# Fitting a helical minibinder to UPF0234 protein STAUR_2280

This site on the bacterial UPF0234 protein STAUR_2280 poses a mixed chemical problem. A small nonpolar patch lies among lysines, arginines and a few acids, so a binder has to cover hydrocarbon without stranding charges. All structures and binding effects here are computer predictions, not measurements.

Target: MPSFDVVSKIDLAELDNAVNQTKKELSTRYDFQGTQADVVIAPDQTVLTVKAHSEERVQAAKEVLLAKLAKRNISLRALEFLDIEKTGLHNVKQNIKLQQGIPVEKAKELTKLLKESKLKVQGSIQADQLRVTGKNKDDLQAAIALFRKEQDRLKLDMQFTNFRD

Starting binder: HSHEEKMEKLESFLRDLIQEFFELMEVLIRIGKRIRDGINEGGSDSFERLLFIIILRALILTLRQIVFVMKKMAEEEEAAEQ

Predicted starting complex, target first:
């Protein structure tokens, strides 16, 4: 039976490249001199931290980061911006969580959407992804269109891959 | 440090800023195309509109820094000729 997989993956090599490009720009741009602006990624690659000596410089550094992410096609849908934290008089930071894979709760929302749509497809949750199986490719394309419509509401960046007959 | 060293640093900053300006332009165009395509498909474009504004602000800031660095280079050249 025809099938495809729904995944939500961040290209970690491109993510590292974007962070390194951001660090280089923050260290060399005239308007960031003396601001202690930096972007770091957690060792497990689940959190980015933007830091600087003021909220205004954190926002500016974050815009540099977002531009580099956009250049490398890393979607804002995969980012959760946490509250800004003042950790000292001249120490401000913002953590950004990275969503890698489809959380089970969101995967269940996707299967519910398929059932409510009355499309002749079946969704199967497989760890951090979803497999969609149907009788024909038209039904699968309709499922993809439905999921694309729901991406922003679900705050889920989806890729559709592994198409099988 | 010497005039030559100061000019080399300013020129390096300027090249980096000019490169960033054109990279931001490329990203802005790509985001604009995604917004246009999203409207045609009836999908959401709220994240793309937010990103468009962020990139536009970054582009304006980069332009202002280019002008600032060019002004500093002109001042350094004039001082060296005195």
């Amino acid at each position: 039976m025809p099938s495809f997989d729904v995944v939500s993956k961040i290209d970690l090599a491109e993510l590292d490249n974007a962070v390194n490009q951001t660090k280089k720009e923050l260290s060399t741009r005239y308007d960031f001199q003396g601001t202690q602006a930096d972007v770091v990624i957690a060792p497990d690659q689940t959190v980015l931290t933007v830091k600087a000596h003021s909220e205004e410089r954190v926002q500016a550094a974050k815009e540099v980061l977002l531009a580099k992410l956009a250049k490398r096609n890393i979607s804002l849908r995969a980012l959760e911006f946490l509250d800004i934290e003042k950790t000292g008089l001249h120490n401000v930071k913002q953590n950004i969580k990275l969503q890698q894979g489809i959380p089970v709760e969101k995967a269940k929302e996707l299967t519910k959407l398929l059932k409510e749509s009355k499309l002749k497809v079946q969704g199967s949750i497989q760890a951090d992804q979803l497999r969609v199986t149907g009788k024909n490719k038209d039904d699968l394309q309709a499922a993809i269109a439905l999921f694309r419509k729901e991406q922003d509401r679900l705050k889920l960046d989806m890729q559709f891959t592994n198409f099988r007959d | 440090h010497s005039h030559e060293e100061k000019m080399e640093k300013l020129e390096s900053f300027l090249r980096d800023l000019i490169q960033e300006f054109f990279e931001l332009m490329e990203v802005l165009i790509r985001i604009g195309k995604r917004i246009r395509d999203g409207i045609n498909e009836g999908g959401s474009d709220s994240f793309e509109r937010l990103l468009f504004i962020i990139i536009l602000r970054a582009l304006i800031l980069t332009l202002r820094q280019i002008v600032f660095v060019m002004k500093k280079m002109a001042e350094e050249e004039e001082a060296a000729e005195q």

The binder is two helices joined by a loop. Helix 1 runs past the target's T28, K68 and K71, while helix 2 covers target L66, A67, A70 and L76 and approaches D152. Each trial is compared with the parent, the best design so far.

## The two helical faces

Trial 1 combines V27→Y in helix 1 with I54→Y and T62→D in helix 2, and is predicted to weaken binding greatly. In the parent, V27 rests on target A70 and K71, I54 rests on target L66, and T62 has no lasting contact. The variant cannot be placed reliably, so crowding by the tyrosines is only a guess.

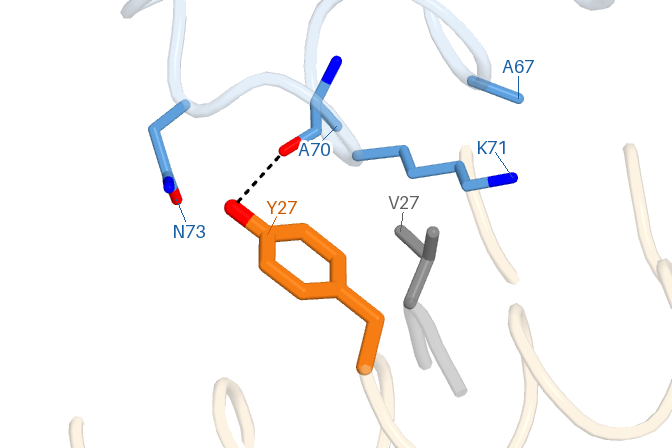
V27→Y near target A67, A70, K71 and N73, with the old side chain gray, the new one orange and target residues blue. Here and below, any dashes link polar atoms that lie close in one sampled model; the text counts only contacts that most of the models share.

Trial 2 makes F13→L, E20→L and R30→Y in helix 1, and predicted affinity is lower. F13 originally covers target T28 and Y30, E20 pairs with target K68, and R30 hydrogen-bonds to the target backbone at A70 and K71. The replacements cannot reproduce that polar chemistry, which may matter, but the new pose is too uncertain to interpret.

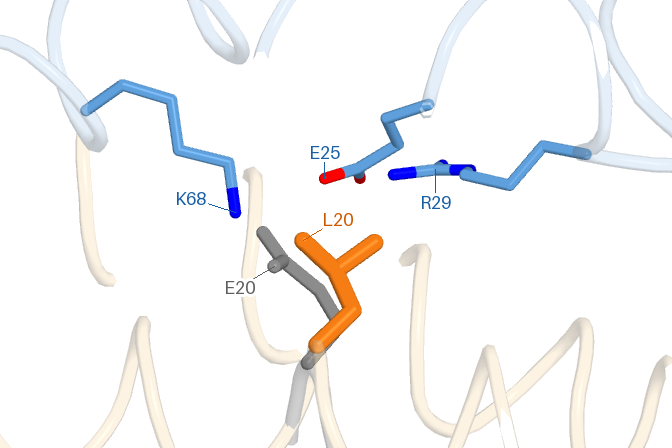
E20→L, laid onto the parent's pose, near target E25, R29 and K68.

## Around target L76 and D152

Trial 3 pairs F47→Y with L51→E in helix 2 and is predicted to strengthen binding greatly, becoming the parent. Y47 keeps the ring's contacts with target L76, R77 and D152 and adds K155. E51 still lies against target A70 and L76, but also hydrogen-bonds to the L76 backbone, which a leucine side chain cannot do. That looks useful, though neither mutation is tested alone.

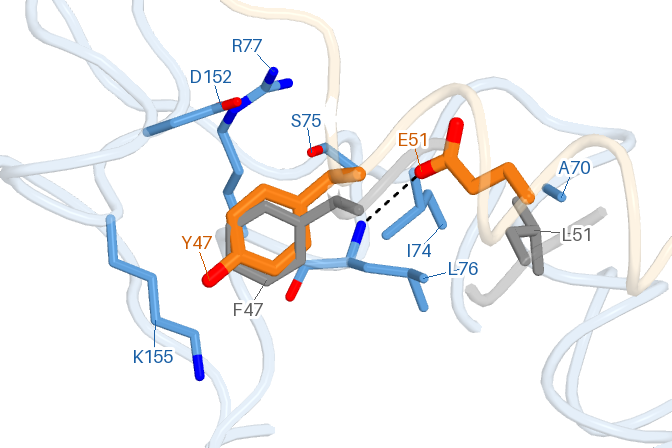
F47→Y and L51→E among target A70, L76, R77, D152 and K155.

Trial 4, S44→A in the loop with E48→R in helix 2, is predicted to be harmful. A44 only grazes target D152, where serine sat against it, and the binder's D45 loses its backbone hydrogen bond to that aspartate. Reversing the charge at 48 removes a like-charge pairing with D152 but sacrifices a salt bridge to target R77, apparently a poor trade.

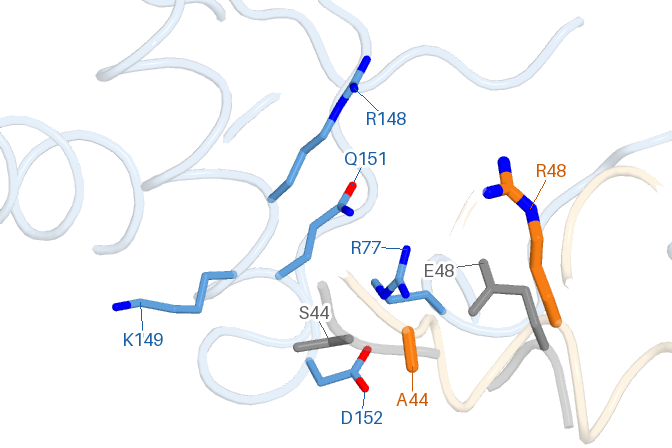
S44→A and E48→R near target R77, R148 and D152.

Trial 5 brings V27→A, Y47→F and L61→Q; predicted affinity is higher, and all three carry forward. A27 still touches target K71, F47 keeps the tyrosine's partners, and Q61 settles against target R29, which leucine hardly reached. The binder's E20 and L24 now press on K71, while E23 stops doing so. Perhaps the smaller alanine lets helix 1 reseat, but the effects are not separated.

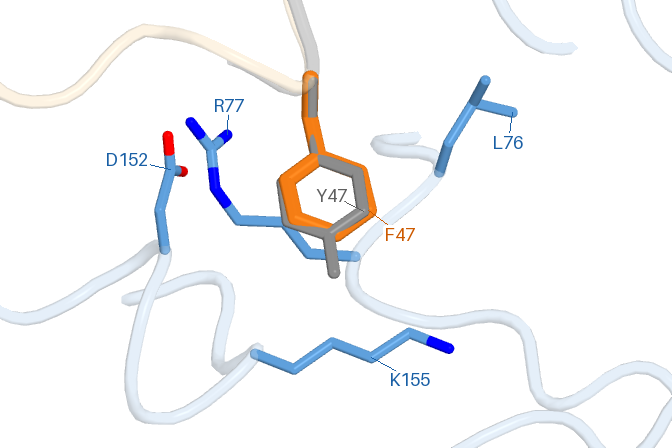
Y47→F beside target L76, R77, D152 and K155.

## Helix 1 and the ends of the interface

Trial 6 introduces E20→Y, R30→F and R34→W, and is predicted to be very harmful. The pose shifts. Y20 lies on target R29 and V64, giving up glutamate's salt bridges to K68 and K71. F30 touches K71 but loses arginine's hydrogen bonds, while W34 retains a bond to target N73. The binder's D16 also parts from target K24. Aromatic packing seems a poor substitute for these charge pairs.

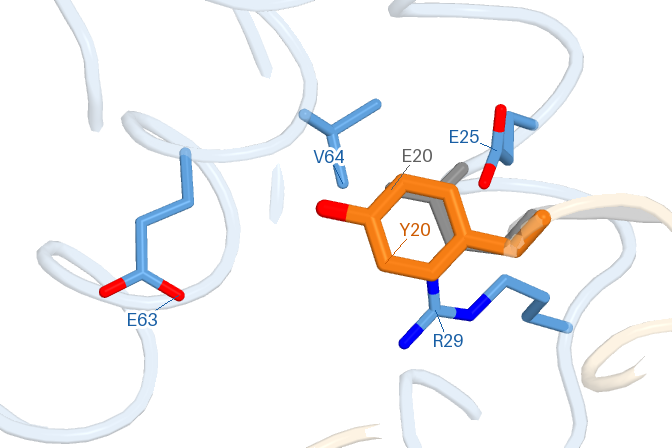
E20→Y near target E25, R29, E63 and V64, with the old binder laid onto the new pose.

Trial 7, F21→Y with L50→M, leaves predicted affinity about the same, so the parent stays. Neither ring at binder position 21 holds onto the target. M50 covers target L76 as leucine did, suggesting that either nonpolar chain serves.

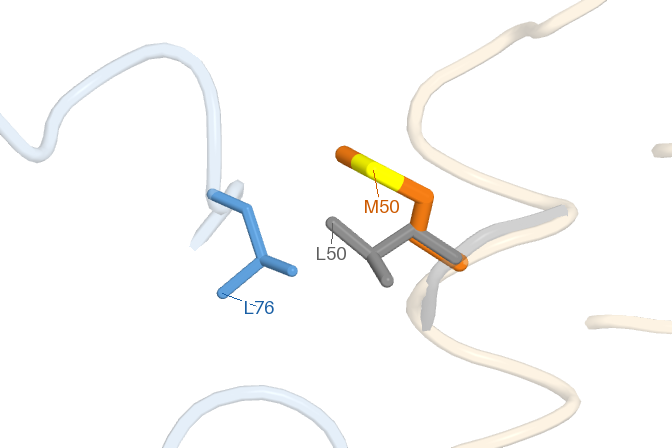
L50→M against target L76.

In trial 8, R34→K, S46→E and F47→H are together predicted to be harmless, but are not kept. K34 preserves the hydrogen bond to target N73. E46 keeps its backbone bond to target D152 but replaces serine's side-chain bond with an adjacent negative charge. H47 loses target K155 and gains a hydrogen bond to D152, while the binder's S44 finds new bonds to target R77 and R148. Gains and losses may cancel.

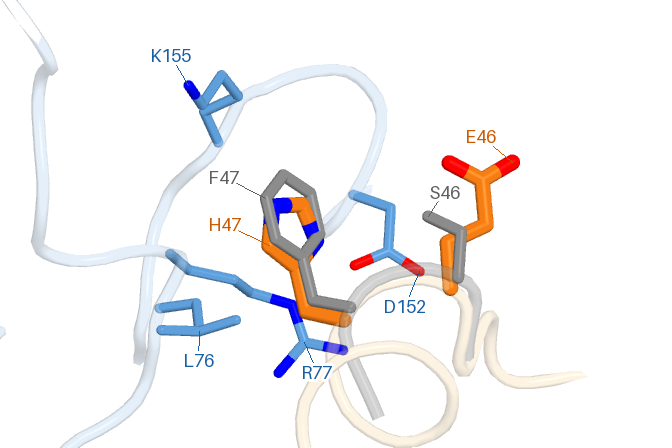
F47→H and S46→E near target L76, R77, D152 and K155.

Trial 9 combines F13→H with the loop mutations G43→L and D45→A. It is predicted to strengthen binding and becomes the parent. H13 loosens the contact with target T28, and A45 loses the backbone bond to target D152. L43, however, reaches target R148 and K149, which glycine did not. Their long hydrocarbon stems plausibly suit leucine, although its share of the gain is unknown.

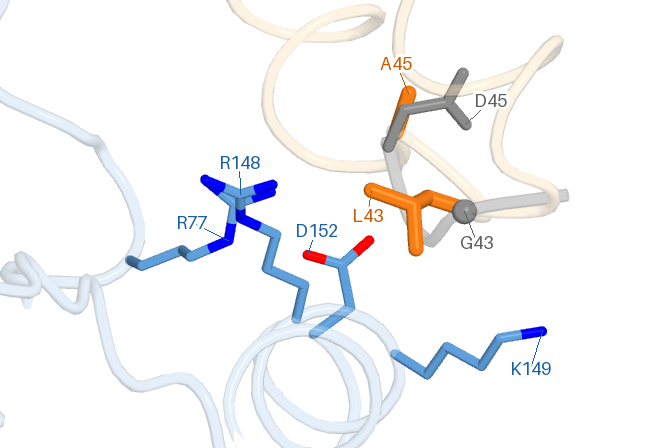
G43→L and D45→A near target R77, R148, K149 and D152.

## The ring at 47 and the rim at target K71 and N73

Trial 10 tests H13→Y, A27→Y and F47→Y, and predicted affinity is much lower. Y13 merely brushes the target, and Y47 keeps the same partners. Y27 adds packing and a hydrogen bond at target A70, yet the binder's D16 loses its salt bridge to K24, and E20 and R30 each lose a contact with K71. As in trial 1, a ring at 27 may be too bulky.

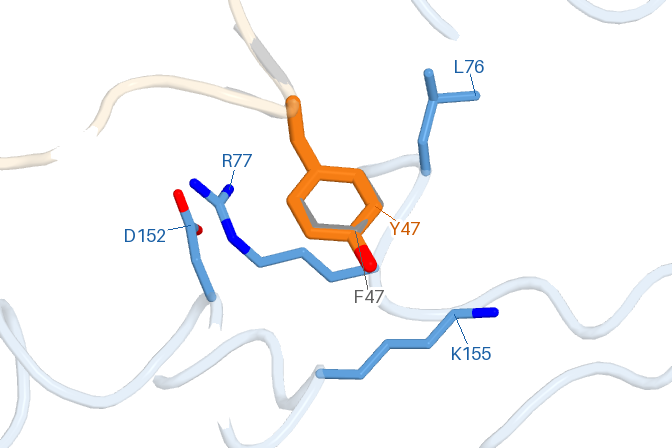
F47→Y next to target L76, R77, D152 and K155.

With E5→Q, I39→K and F47→Y, trial 11 is predicted to be neutral, and the parent stands. Binder positions 5 and 39 have no stable target contact before or after. Y47 matches phenylalanine's contacts, so its hydroxyl appears to matter little.

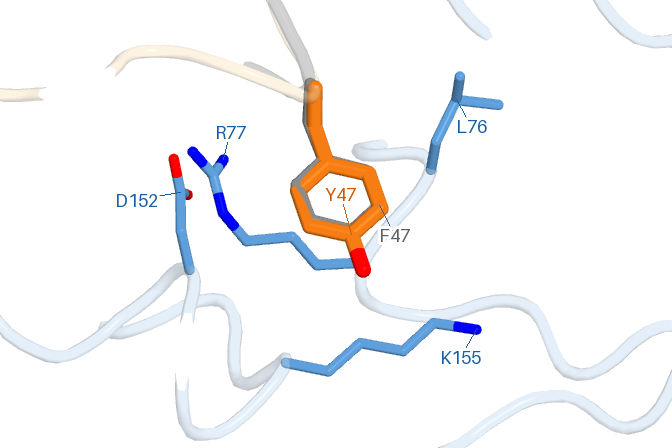
F47→Y with target L76, R77, D152 and K155.

Trial 12 makes R30→Q and N40→E, with no real change in predicted affinity, and is not kept. Q30 gives up arginine's hydrogen bonds to target N73 and the K71 backbone; binder position 40 stays out of contact. Those bonds seem dispensable, perhaps because water can replace them at the rim.

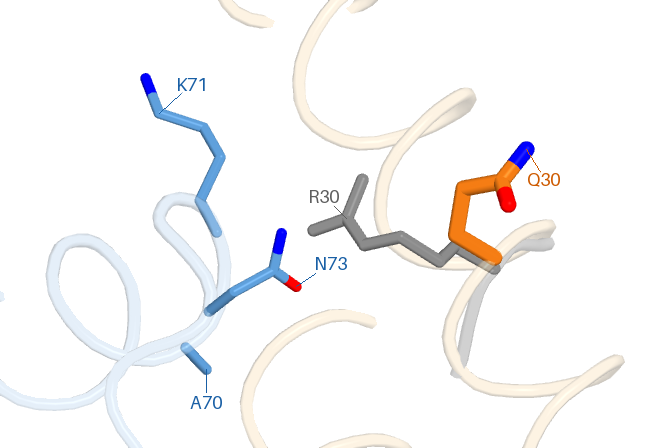
R30→Q near target A70, K71 and N73.

Trial 13 pairs R30→Q with R34→K and is predicted to be harmless, again leaving the parent in place. Q30 loses the same bonds, while K34 hydrogen-bonds to target N73, which this parent's R34 only skims. Given trial 12, that compensation is probably unnecessary.

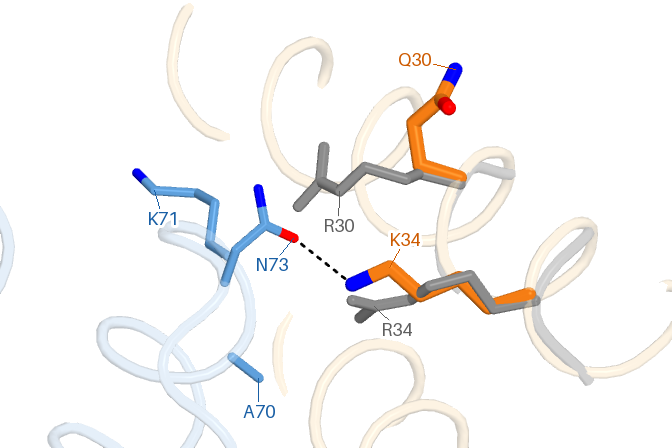
R30→Q and R34→K near target A70, K71 and N73.

## Helix 2 and the acids of helix 1

Trial 14, S46→N, F47→R and E51→Y, is predicted to weaken binding sharply. N46 loses serine's bonds to target D152. R47 forms a salt bridge there, but leaves target L76 and puts positive charge beside R77. Y51 spreads across target A70, I74, S75 and L76, exchanging the L76 backbone bond for one to I74. The extra packing apparently cannot offset the losses.

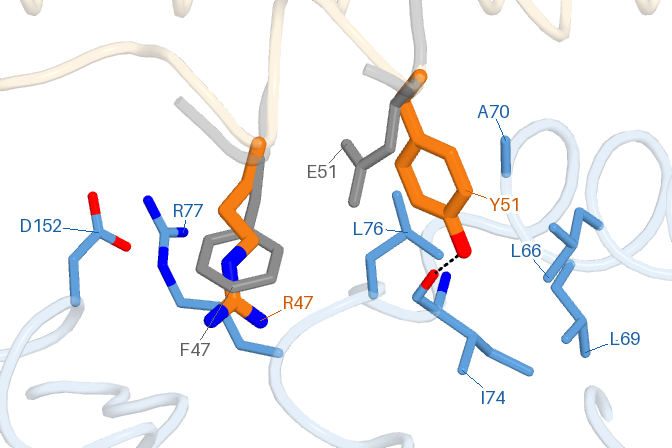
E51→Y and F47→R among target A70, I74, L76, R77 and D152.

For trial 15, E23→Y, F47→H and I55→K, predicted affinity is far lower, and no dependable pose emerges. In the parent, E23 pairs with target K71 and I55 lies on target A67, A70 and K71. Histidine at 47 was tolerated in trial 8, so suspicion falls on removing the acid or burying a lysine beside K71.

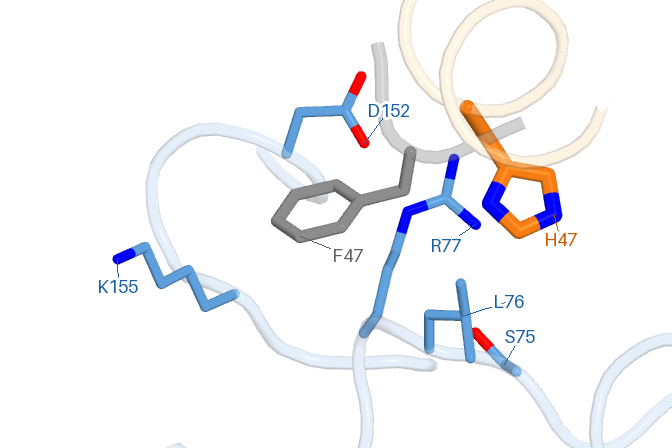
F47→H near target L76, R77, D152 and K155.

Trial 16 couples E20→K with I55→F and is predicted to be strongly harmful. K20 gains a salt bridge to target E25, but loses those to K68 and K71 and now faces K68 with like charge. F55 keeps isoleucine's partners, yet the binder's L24 and A27 leave K71, and D16 leaves K24. Repulsion, added bulk or both could be displacing helix 1.

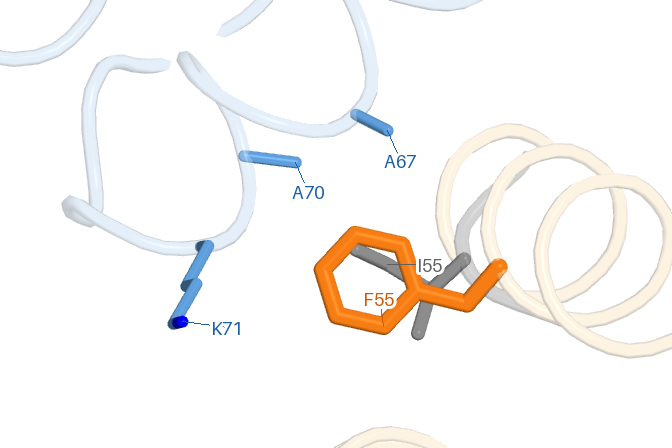
I55→F against target A67, A70 and K71.

Trial 17 makes E23→D, E51→Y and Q61→Y, and predicted affinity is lower. The shorter D23 scarcely reaches target K71, losing the salt bridge. Y51 adds target L69 but again moves its backbone bond from L76 to I74. Y61 stays on target R29, while the binder's Q65 loses its bond to E25. Any of these could contribute.

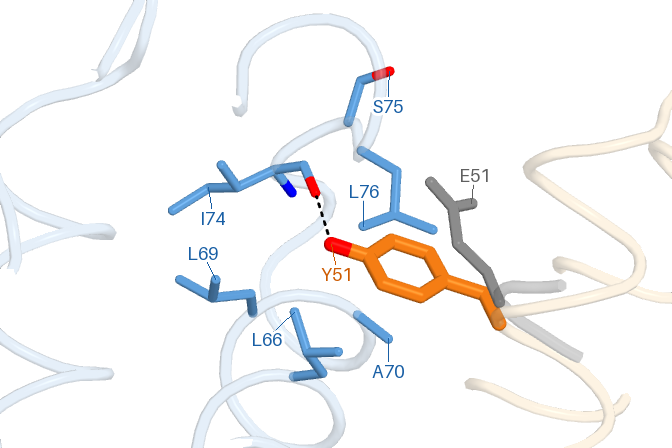
E51→Y among target L69, A70, I74 and L76.

Trial 18, E23→Q with Q61→F, is predicted to weaken binding. Q23 reduces the salt bridge with target K71 to a hydrogen bond. F61 still touches target R29, but the binder's Q65 loses both R29 and E25. As in trial 17, the lost charge pair and the ring at 61 are both plausible causes.

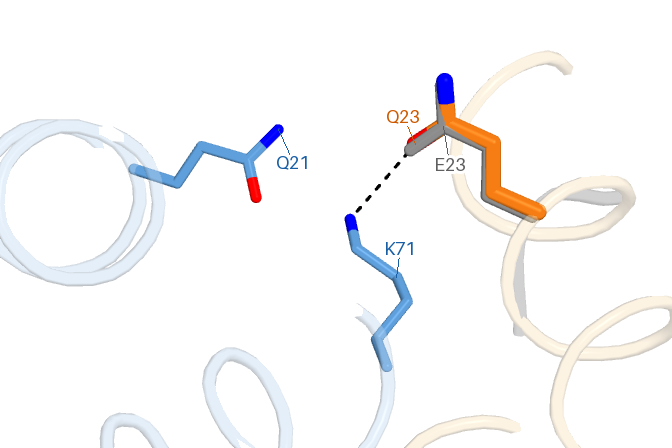
E23→Q near target Q21 and K71.

## What this target wants

The best design comes from trial 9. It carries F13→H, V27→A, G43→L, D45→A, L51→E and L61→Q, with a confidently modelled interface and much higher predicted affinity than the start.

Final binder: HSHEEKMEKLESHLRDLIQEFFELMEALIRIGKRIRDGINEGLSASFERLEFIIILRALIQTLRQIVFVMKKMAEEEEAAEQ

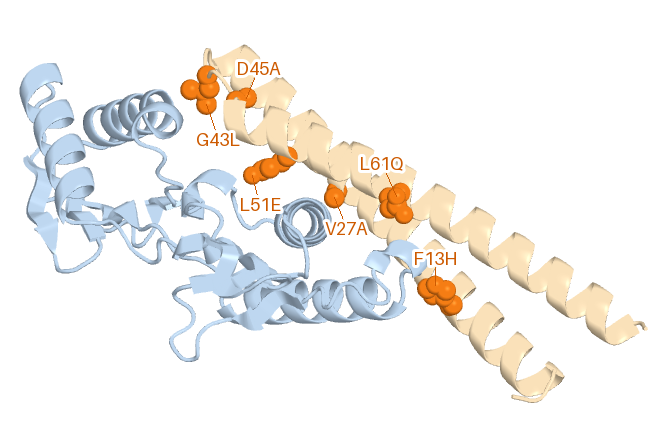
The final complex, with the target pale blue, the binder pale orange and side chains changed from the start as orange spheres.

The predictions favor a nonpolar core on helix 2: a ring at 47 and leucine or methionine at 50 over target L76, and isoleucines at 54 and 55 over target L66, A67 and A70. Glutamate at 51 adds a hydrogen bond to the target backbone.

Around that core, they favor acids facing the target's bases: binder D16 at K24, E20 at K68 and K71, E23 at K71, and E48 at R77. The best design also has alanine at 27, leucine at 43, serines at 44 and 46 bonding to target D152, and glutamine at 61. Binder positions 30 and 34 tolerate conservative polar swaps.

Since mutations came in groups, the warnings are inferences. The predictions argue against positive charge at binder positions 20, 47, 48 or 55, against shortening or neutralizing E23, and against aromatic rings at 20, 27, 51, 54, 55 or 61, even where they add contacts.